The surface this antibody covers is mostly beta sheet, together with a short helical turn carrying an acidic side chain and the protein's C-terminal end. It belongs to a bacterial toxin of the RelE/ParE family, part of a type II toxin-antitoxin system.

The target sequence: MSYKIVTSANFKRKAKPLIKKYPSIKSELAVLGKEIAENPTQGTSLGQNCYKIRLAIRSKSTGKSGGARVITYVVTADEQVVLLTIYDKKNKANPESGELDQLLNDL

The starting antibody Fv, with its heavy and light variable domains: VH: QVQLVQSGAEVKKPGASVKVSCKASGYTGKIYLMNWMRQAPGQGLEWMGWISFYDGSTKYADKFQGRVTFTLDTSISTAYMELSRLRSDDTAVYYCARPKLPGPYGLVYWGQGTLVTVSS VL: DVVMTQSPLSLPVTLGQPASISCRSSQSLLDRHGNNLLHWYLQKPGQSPQLLIYKASNRASGVPDRFSGSGSGTDFTLKISRVEAEDVGVYYCMQRLRNTVTFGQGTKLEIK

All structures here are predicted, and every outcome is computed from their interfaces rather than measured. Each variant is built on and compared with the baseline, the best design so far. Antibody residues are marked heavy or light, and numbering runs sequentially along each chain, without an antibody numbering scheme.

## Heavy Tyr54 to phenylalanine

Does a hydroxyl matter? Heavy p.Tyr54Phe removes it from a tyrosine that rests on target Val6 and hydrogen-bonds to the backbone and side chain of target Thr7. Predicted binding is far weaker. No reliable pose emerges, but the hydroxyl's bonds are the likely loss.

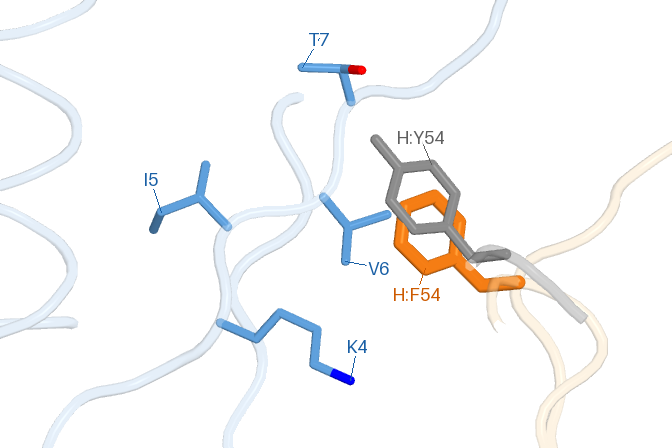
Heavy p.Tyr54Phe, with the old side chain in gray, the new in orange, and target Lys4, Ile5, Val6 and Thr7 in blue. Only one of the repeated predictions is pictured each time, with dashes for its possible hydrogen bonds; the text counts only contacts that most of the models share.

## Heavy Tyr54 to valine

Can a compact hydrophobic group replace that tyrosine against target Val6 and Thr7? Heavy p.Tyr54Val is strongly disfavored by the calculation. The complex cannot be placed with confidence; valine presumably lacks both the reach and the polar tip this spot needs.

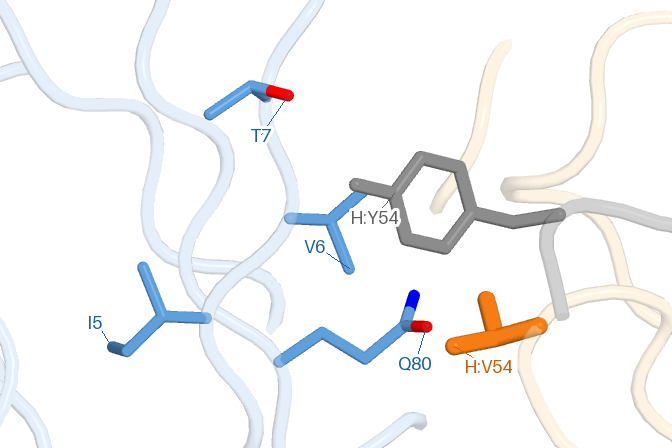
Heavy p.Tyr54Val beside target Ile5, Val6, Thr7 and Gln80.

## Heavy Leu33 to lysine

What happens when heavy p.Leu33Lys puts a positive charge where leucine lies against target Asp78? The variant is far superior by the score and becomes the baseline. Lysine keeps the packing and adds a salt bridge, probably satisfying a charge that leucine could not. Nearby, light Asn99 gains a hydrogen bond to the target Asp78 backbone and light Arg98 meets target Glu79, although light Arg96 loses its bond to target Ala77.

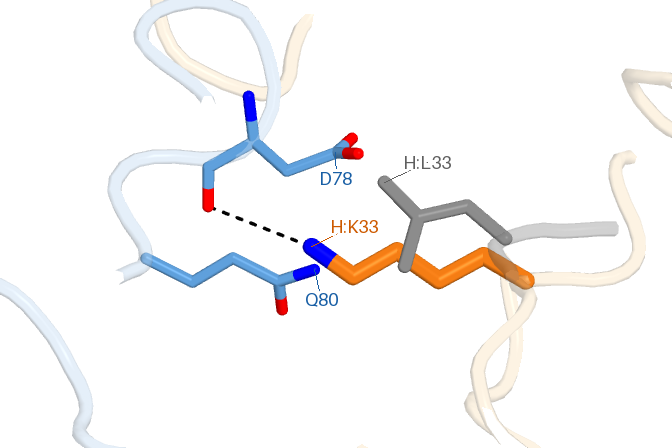
Heavy p.Leu33Lys with target Asp78 and Gln80.

## Light Asn35 to serine

Light Asn35 only grazes target Asn49, so does shortening it with p.Asn35Ser register? The edit is expected to hurt. Serine makes no consistent contact and light Arg98 leaves target Glu79, while light Arg32 reaches target Thr76. These shifts do not clearly explain the decline.

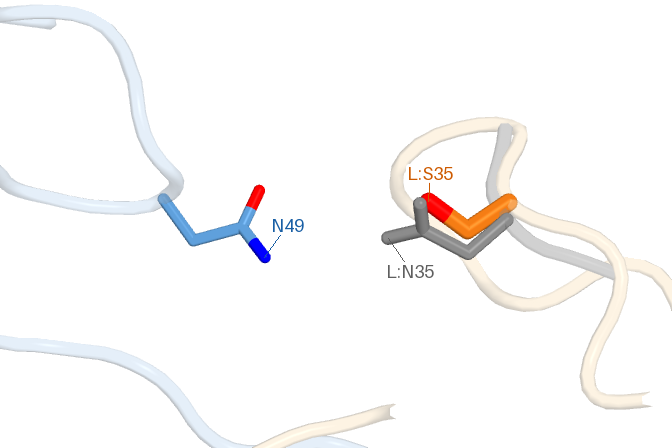
Light p.Asn35Ser near target Asn49.

## Heavy Ile31 to leucine

Heavy Ile31 nestles against target Val6, Ser8 and Val82. Can its isomer do the job through p.Ile31Leu? Predicted binding is weaker. Leucine touches target Ser8 and Leu107 but loses the valines, suggesting that shape matters here as well as hydrophobicity.

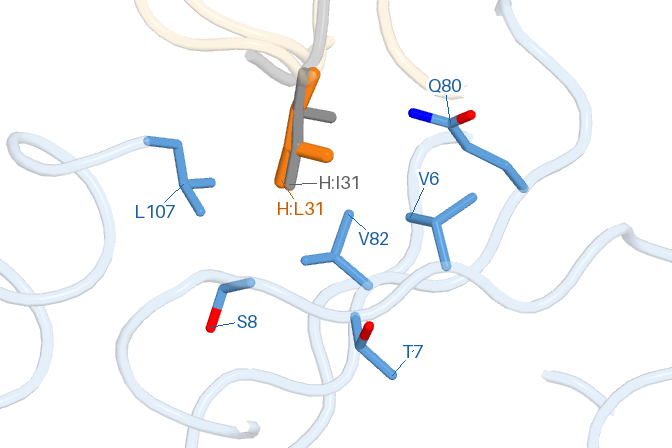
Heavy p.Ile31Leu among target Val6, Ser8, Val82 and Leu107.

## Light Leu37 to tryptophan

Is there room for light p.Leu37Trp where leucine sits against target Ala77? The edit is predicted to be severely damaging. Without a trustworthy pose the reason is a guess, but the bulky indole may crowd a space that leucine already fills.

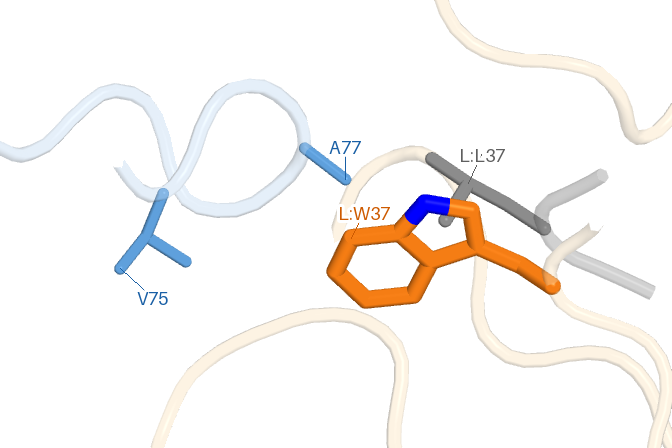
Light p.Leu37Trp beside target Val75 and Ala77.

## Light Asn99 to glutamine

Light Asn99 hydrogen-bonds to target Glu79 and the backbones of target Ala77 and Asp78, also leaning on the latter residue. What does the extra methylene of p.Asn99Gln do? The variant is inferior by the score. Only the packing against target Asp78 survives, so the longer amide probably upsets the hydrogen-bond geometry.

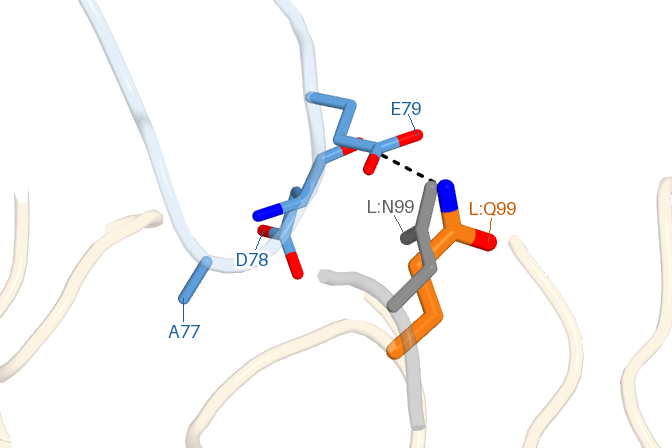
Light p.Asn99Gln with target Ala77, Asp78 and Glu79.

## Light His33 to leucine

Light His33 hydrogen-bonds to target Asn49 and lies against it and target Tyr51 and Val74. How does a nonpolar replacement, p.His33Leu, fare? Predicted binding is much stronger, and the edit joins heavy Lys33 in the baseline.

Leucine fits against target Asn49, Val74 and Thr76, where hydrophobic packing appears to be worth more than the lost hydrogen bond. Across the interface, heavy Lys30 and Ile31 gain backbone hydrogen bonds to target Leu107, and heavy Leu101 shifts from target Asn105 to Leu104.

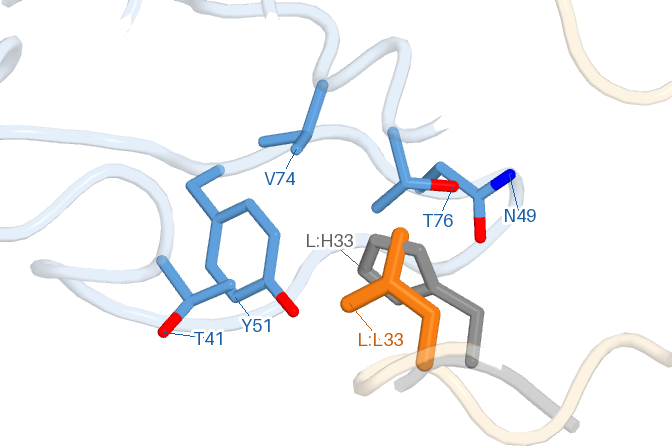
Light p.His33Leu among target Thr41, Asn49, Tyr51, Val74 and Thr76.

## Light Leu97 to asparagine

Does polarity matter at light Leu97, which just brushes target Ala77? Light p.Leu97Asn is predicted to be tolerated, with no real gain, so the baseline stays. Asparagine skims target Thr76 and Ala77, apparently too peripheral to matter. Light Arg98 gains a backbone bond to target Ala77, while those from heavy Lys30 and Ile31 to target Leu107 disappear.

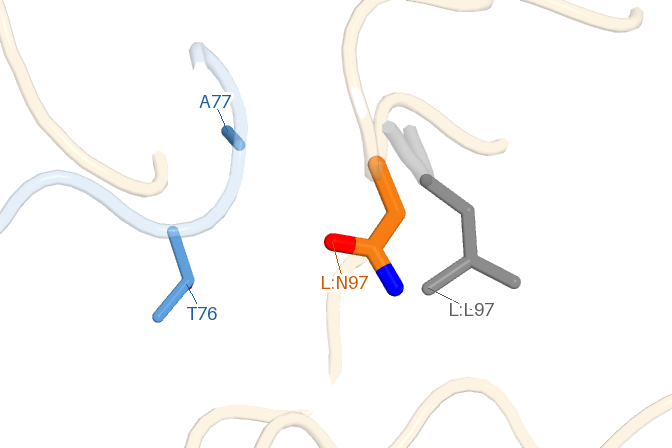
Light p.Leu97Asn near target Thr76 and Ala77.

## Heavy Ile31 to phenylalanine

Heavy Ile31 now combines its packing against target Val6, Ser8 and Val82 with a backbone bond to target Leu107. Would the ring of p.Ile31Phe suit this patch? It is disfavored by the calculation. Phenylalanine keeps those contacts and adds packing against target Leu107, but heavy Tyr54 loses its bond to the target Thr7 side chain and heavy Leu101 leaves target Leu104. The ring may fit at its neighbors' expense.

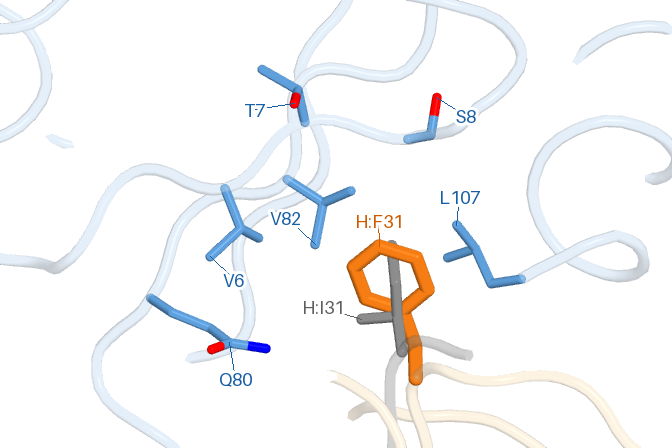
Heavy p.Ile31Phe with target Val6, Thr7, Ser8, Val82 and Leu107.

## Light Leu37 to valine

Can a shorter side chain, from light p.Leu37Val, cover target Ala77 as leucine does? The variant is far inferior by the score. Valine hardly reaches the alanine, and light Arg96 loses its packing there too. Taken with tryptophan, this suggests a narrow size preference.

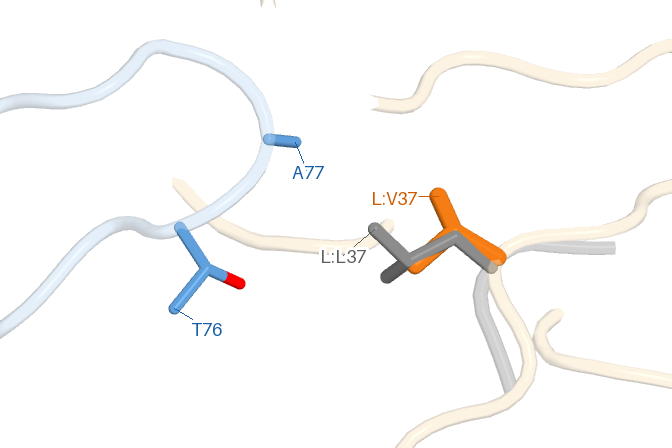
Light p.Leu37Val beside target Thr76 and Ala77.

## Light Asp31 to tyrosine

Light Asp31 touches and hydrogen-bonds to target Thr76. Could a phenol take over through p.Asp31Tyr? The edit is expected to hurt badly. No dependable pose results; tyrosine can form hydrogen bonds, but it is plausibly too large for such a close partner.

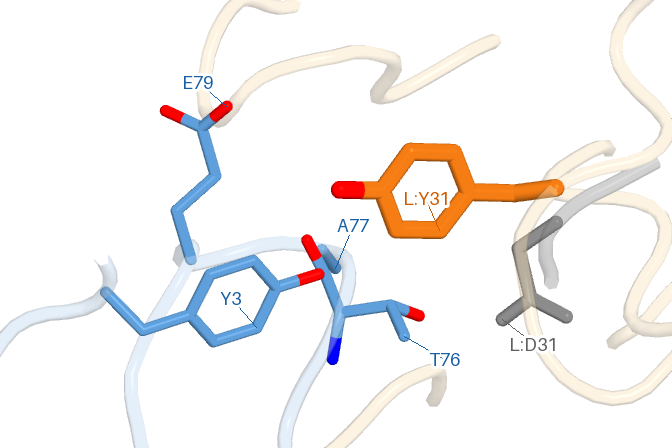
Light p.Asp31Tyr, overlaid on the earlier design's pose, with target Tyr3, Thr76, Ala77 and Glu79.

## Heavy Lys30 to arginine

Heavy Lys30 bonds to target Leu107 backbone to backbone. Does swapping cations with p.Lys30Arg change anything? Predicted binding is about the same, and lysine stays. Arginine makes only glancing contact with target Leu107, suggesting that little depends on this side chain.

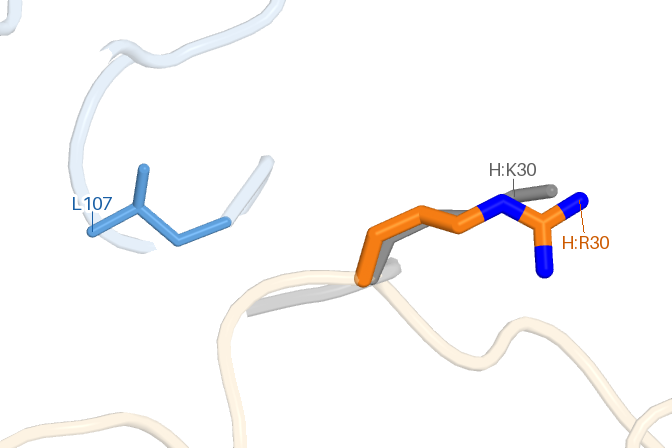
Heavy p.Lys30Arg near target Leu107.

## Heavy Tyr54 to lysine

Could heavy p.Tyr54Lys reproduce tyrosine's packing against target Val6 and its hydrogen bonds to target Thr7? The edit is predicted to be highly damaging. Lysine keeps the packing and the bond to the threonine's backbone, but misses its side chain and brings a positive charge near target Lys12. Repulsion likely compounds the incomplete hydrogen bonding.

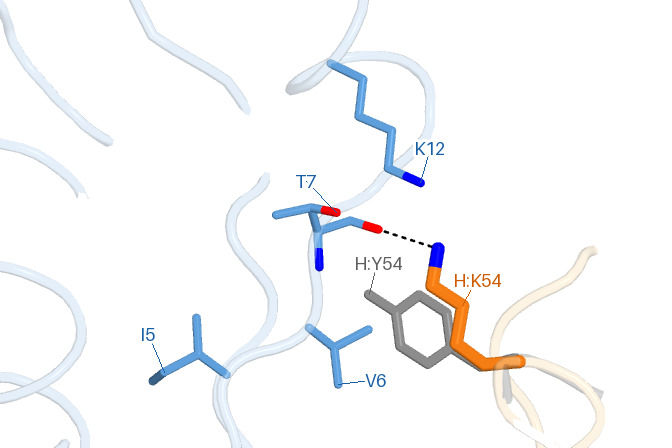
Heavy p.Tyr54Lys with target Ile5, Val6, Thr7 and Lys12.

## Heavy Lys33 to tryptophan

Heavy Lys33 lies along target Asp78 and forms a salt bridge with it. What if p.Lys33Trp trades charge for surface area? Predicted binding is far weaker, with no convincing placement of the antibody. Losing the charge pair is a likely cause, consistent with leucine's showing here, and bulk may add to it.

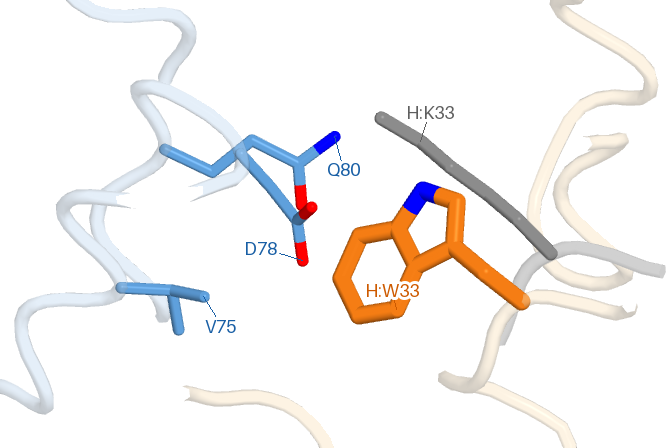
Heavy p.Lys33Trp beside target Val75, Asp78 and Gln80.

## Light Leu33 to asparagine

Light Leu33 contacts target Asn49, Val74 and Thr76. How does p.Leu33Asn, similar in size but polar, compare? It is heavily disfavored by the calculation. Asparagine hydrogen-bonds to target Asn49, as histidine did, but gives up the packing. Both comparisons point to nonpolar contact as the more valuable interaction.

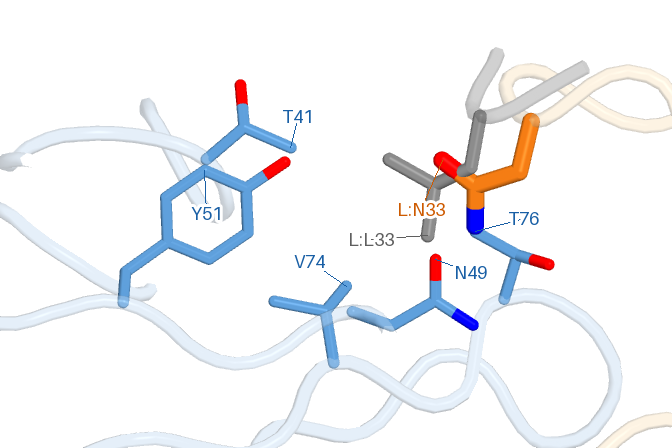
Light p.Leu33Asn among target Thr41, Asn49, Tyr51, Val74 and Thr76.

## Light Arg96 to tyrosine

Light Arg96 rests on target Ala77, bonds to its backbone and forms a salt bridge with target Asp78. What follows when p.Arg96Tyr removes the charge? The variant is roughly level by the score, so arginine remains. Tyrosine still covers the alanine and hydrogen-bonds to the aspartate, while light Arg98 gains a backbone bond to target Ala77. These contacts may compensate, especially with heavy Lys33 still supplying a countercharge.

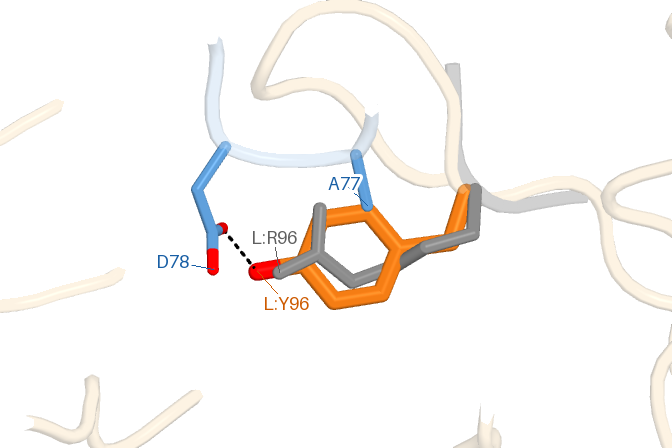
Light p.Arg96Tyr with target Ala77 and Asp78.

## Heavy Lys30 to phenylalanine

What does an aromatic ring, from heavy p.Lys30Phe, do where lysine meets target Leu107 only through its backbone? The edit is predicted to be neutral and is not kept. Phenylalanine lightly brushes target Thr7, Ser8 and Ala9, and the backbone bonds to target Leu107 lapse. As with arginine, the position appears permissive.

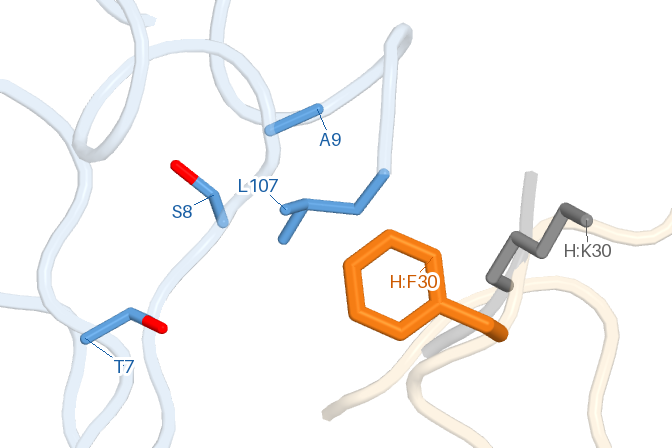
Heavy p.Lys30Phe near target Thr7, Ser8, Ala9 and Leu107.

## What this target wants

The best design overall carries heavy p.Leu33Lys and light p.His33Leu. Its interface is confidently modelled, and its predicted binding is far stronger than that of the starting antibody.

Its sequence: VH: QVQLVQSGAEVKKPGASVKVSCKASGYTGKIYKMNWMRQAPGQGLEWMGWISFYDGSTKYADKFQGRVTFTLDTSISTAYMELSRLRSDDTAVYYCARPKLPGPYGLVYWGQGTLVTVSS VL: DVVMTQSPLSLPVTLGQPASISCRSSQSLLDRLGNNLLHWYLQKPGQSPQLLIYKASNRASGVPDRFSGSGSGTDFTLKISRVEAEDVGVYYCMQRLRNTVTFGQGTKLEIK

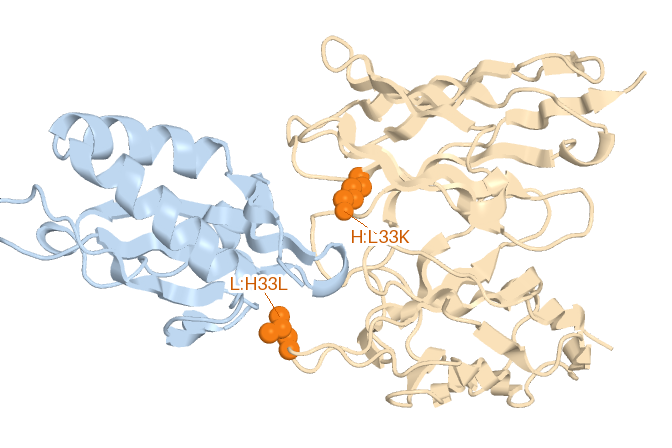
The whole final complex, with the target in pale blue, the antibody in pale orange and the side chains changed from the start as orange spheres.

The predictions favor a close, chemically matched fit around target Thr76, Ala77 and Asp78. That means lysine at heavy 33 to pair with the aspartate, and nonpolar leucine at light 33 against target Asn49, Val74 and Thr76. Light Asp31, Leu37 and Asn99 complete this region with short polar groups and a mid-sized hydrophobic one. On the target's N-terminal strand, the calculation favors heavy Tyr54, with both ring and hydroxyl, at target Val6 and Thr7, and the particular shape of heavy Ile31 between target Val6 and Val82.

The same predictions argue against large aromatics at heavy 31 and 33 or light 31 and 37, against shortening light Leu37 or Asn35, and against lengthening light Asn99. They also disfavor the polar residues tried at light 33 and a positive charge near target Lys12. Heavy 30 and light 97 appear to offer room for variation, and light 96 accepts a tyrosine that keeps in touch with target Ala77 and Asp78.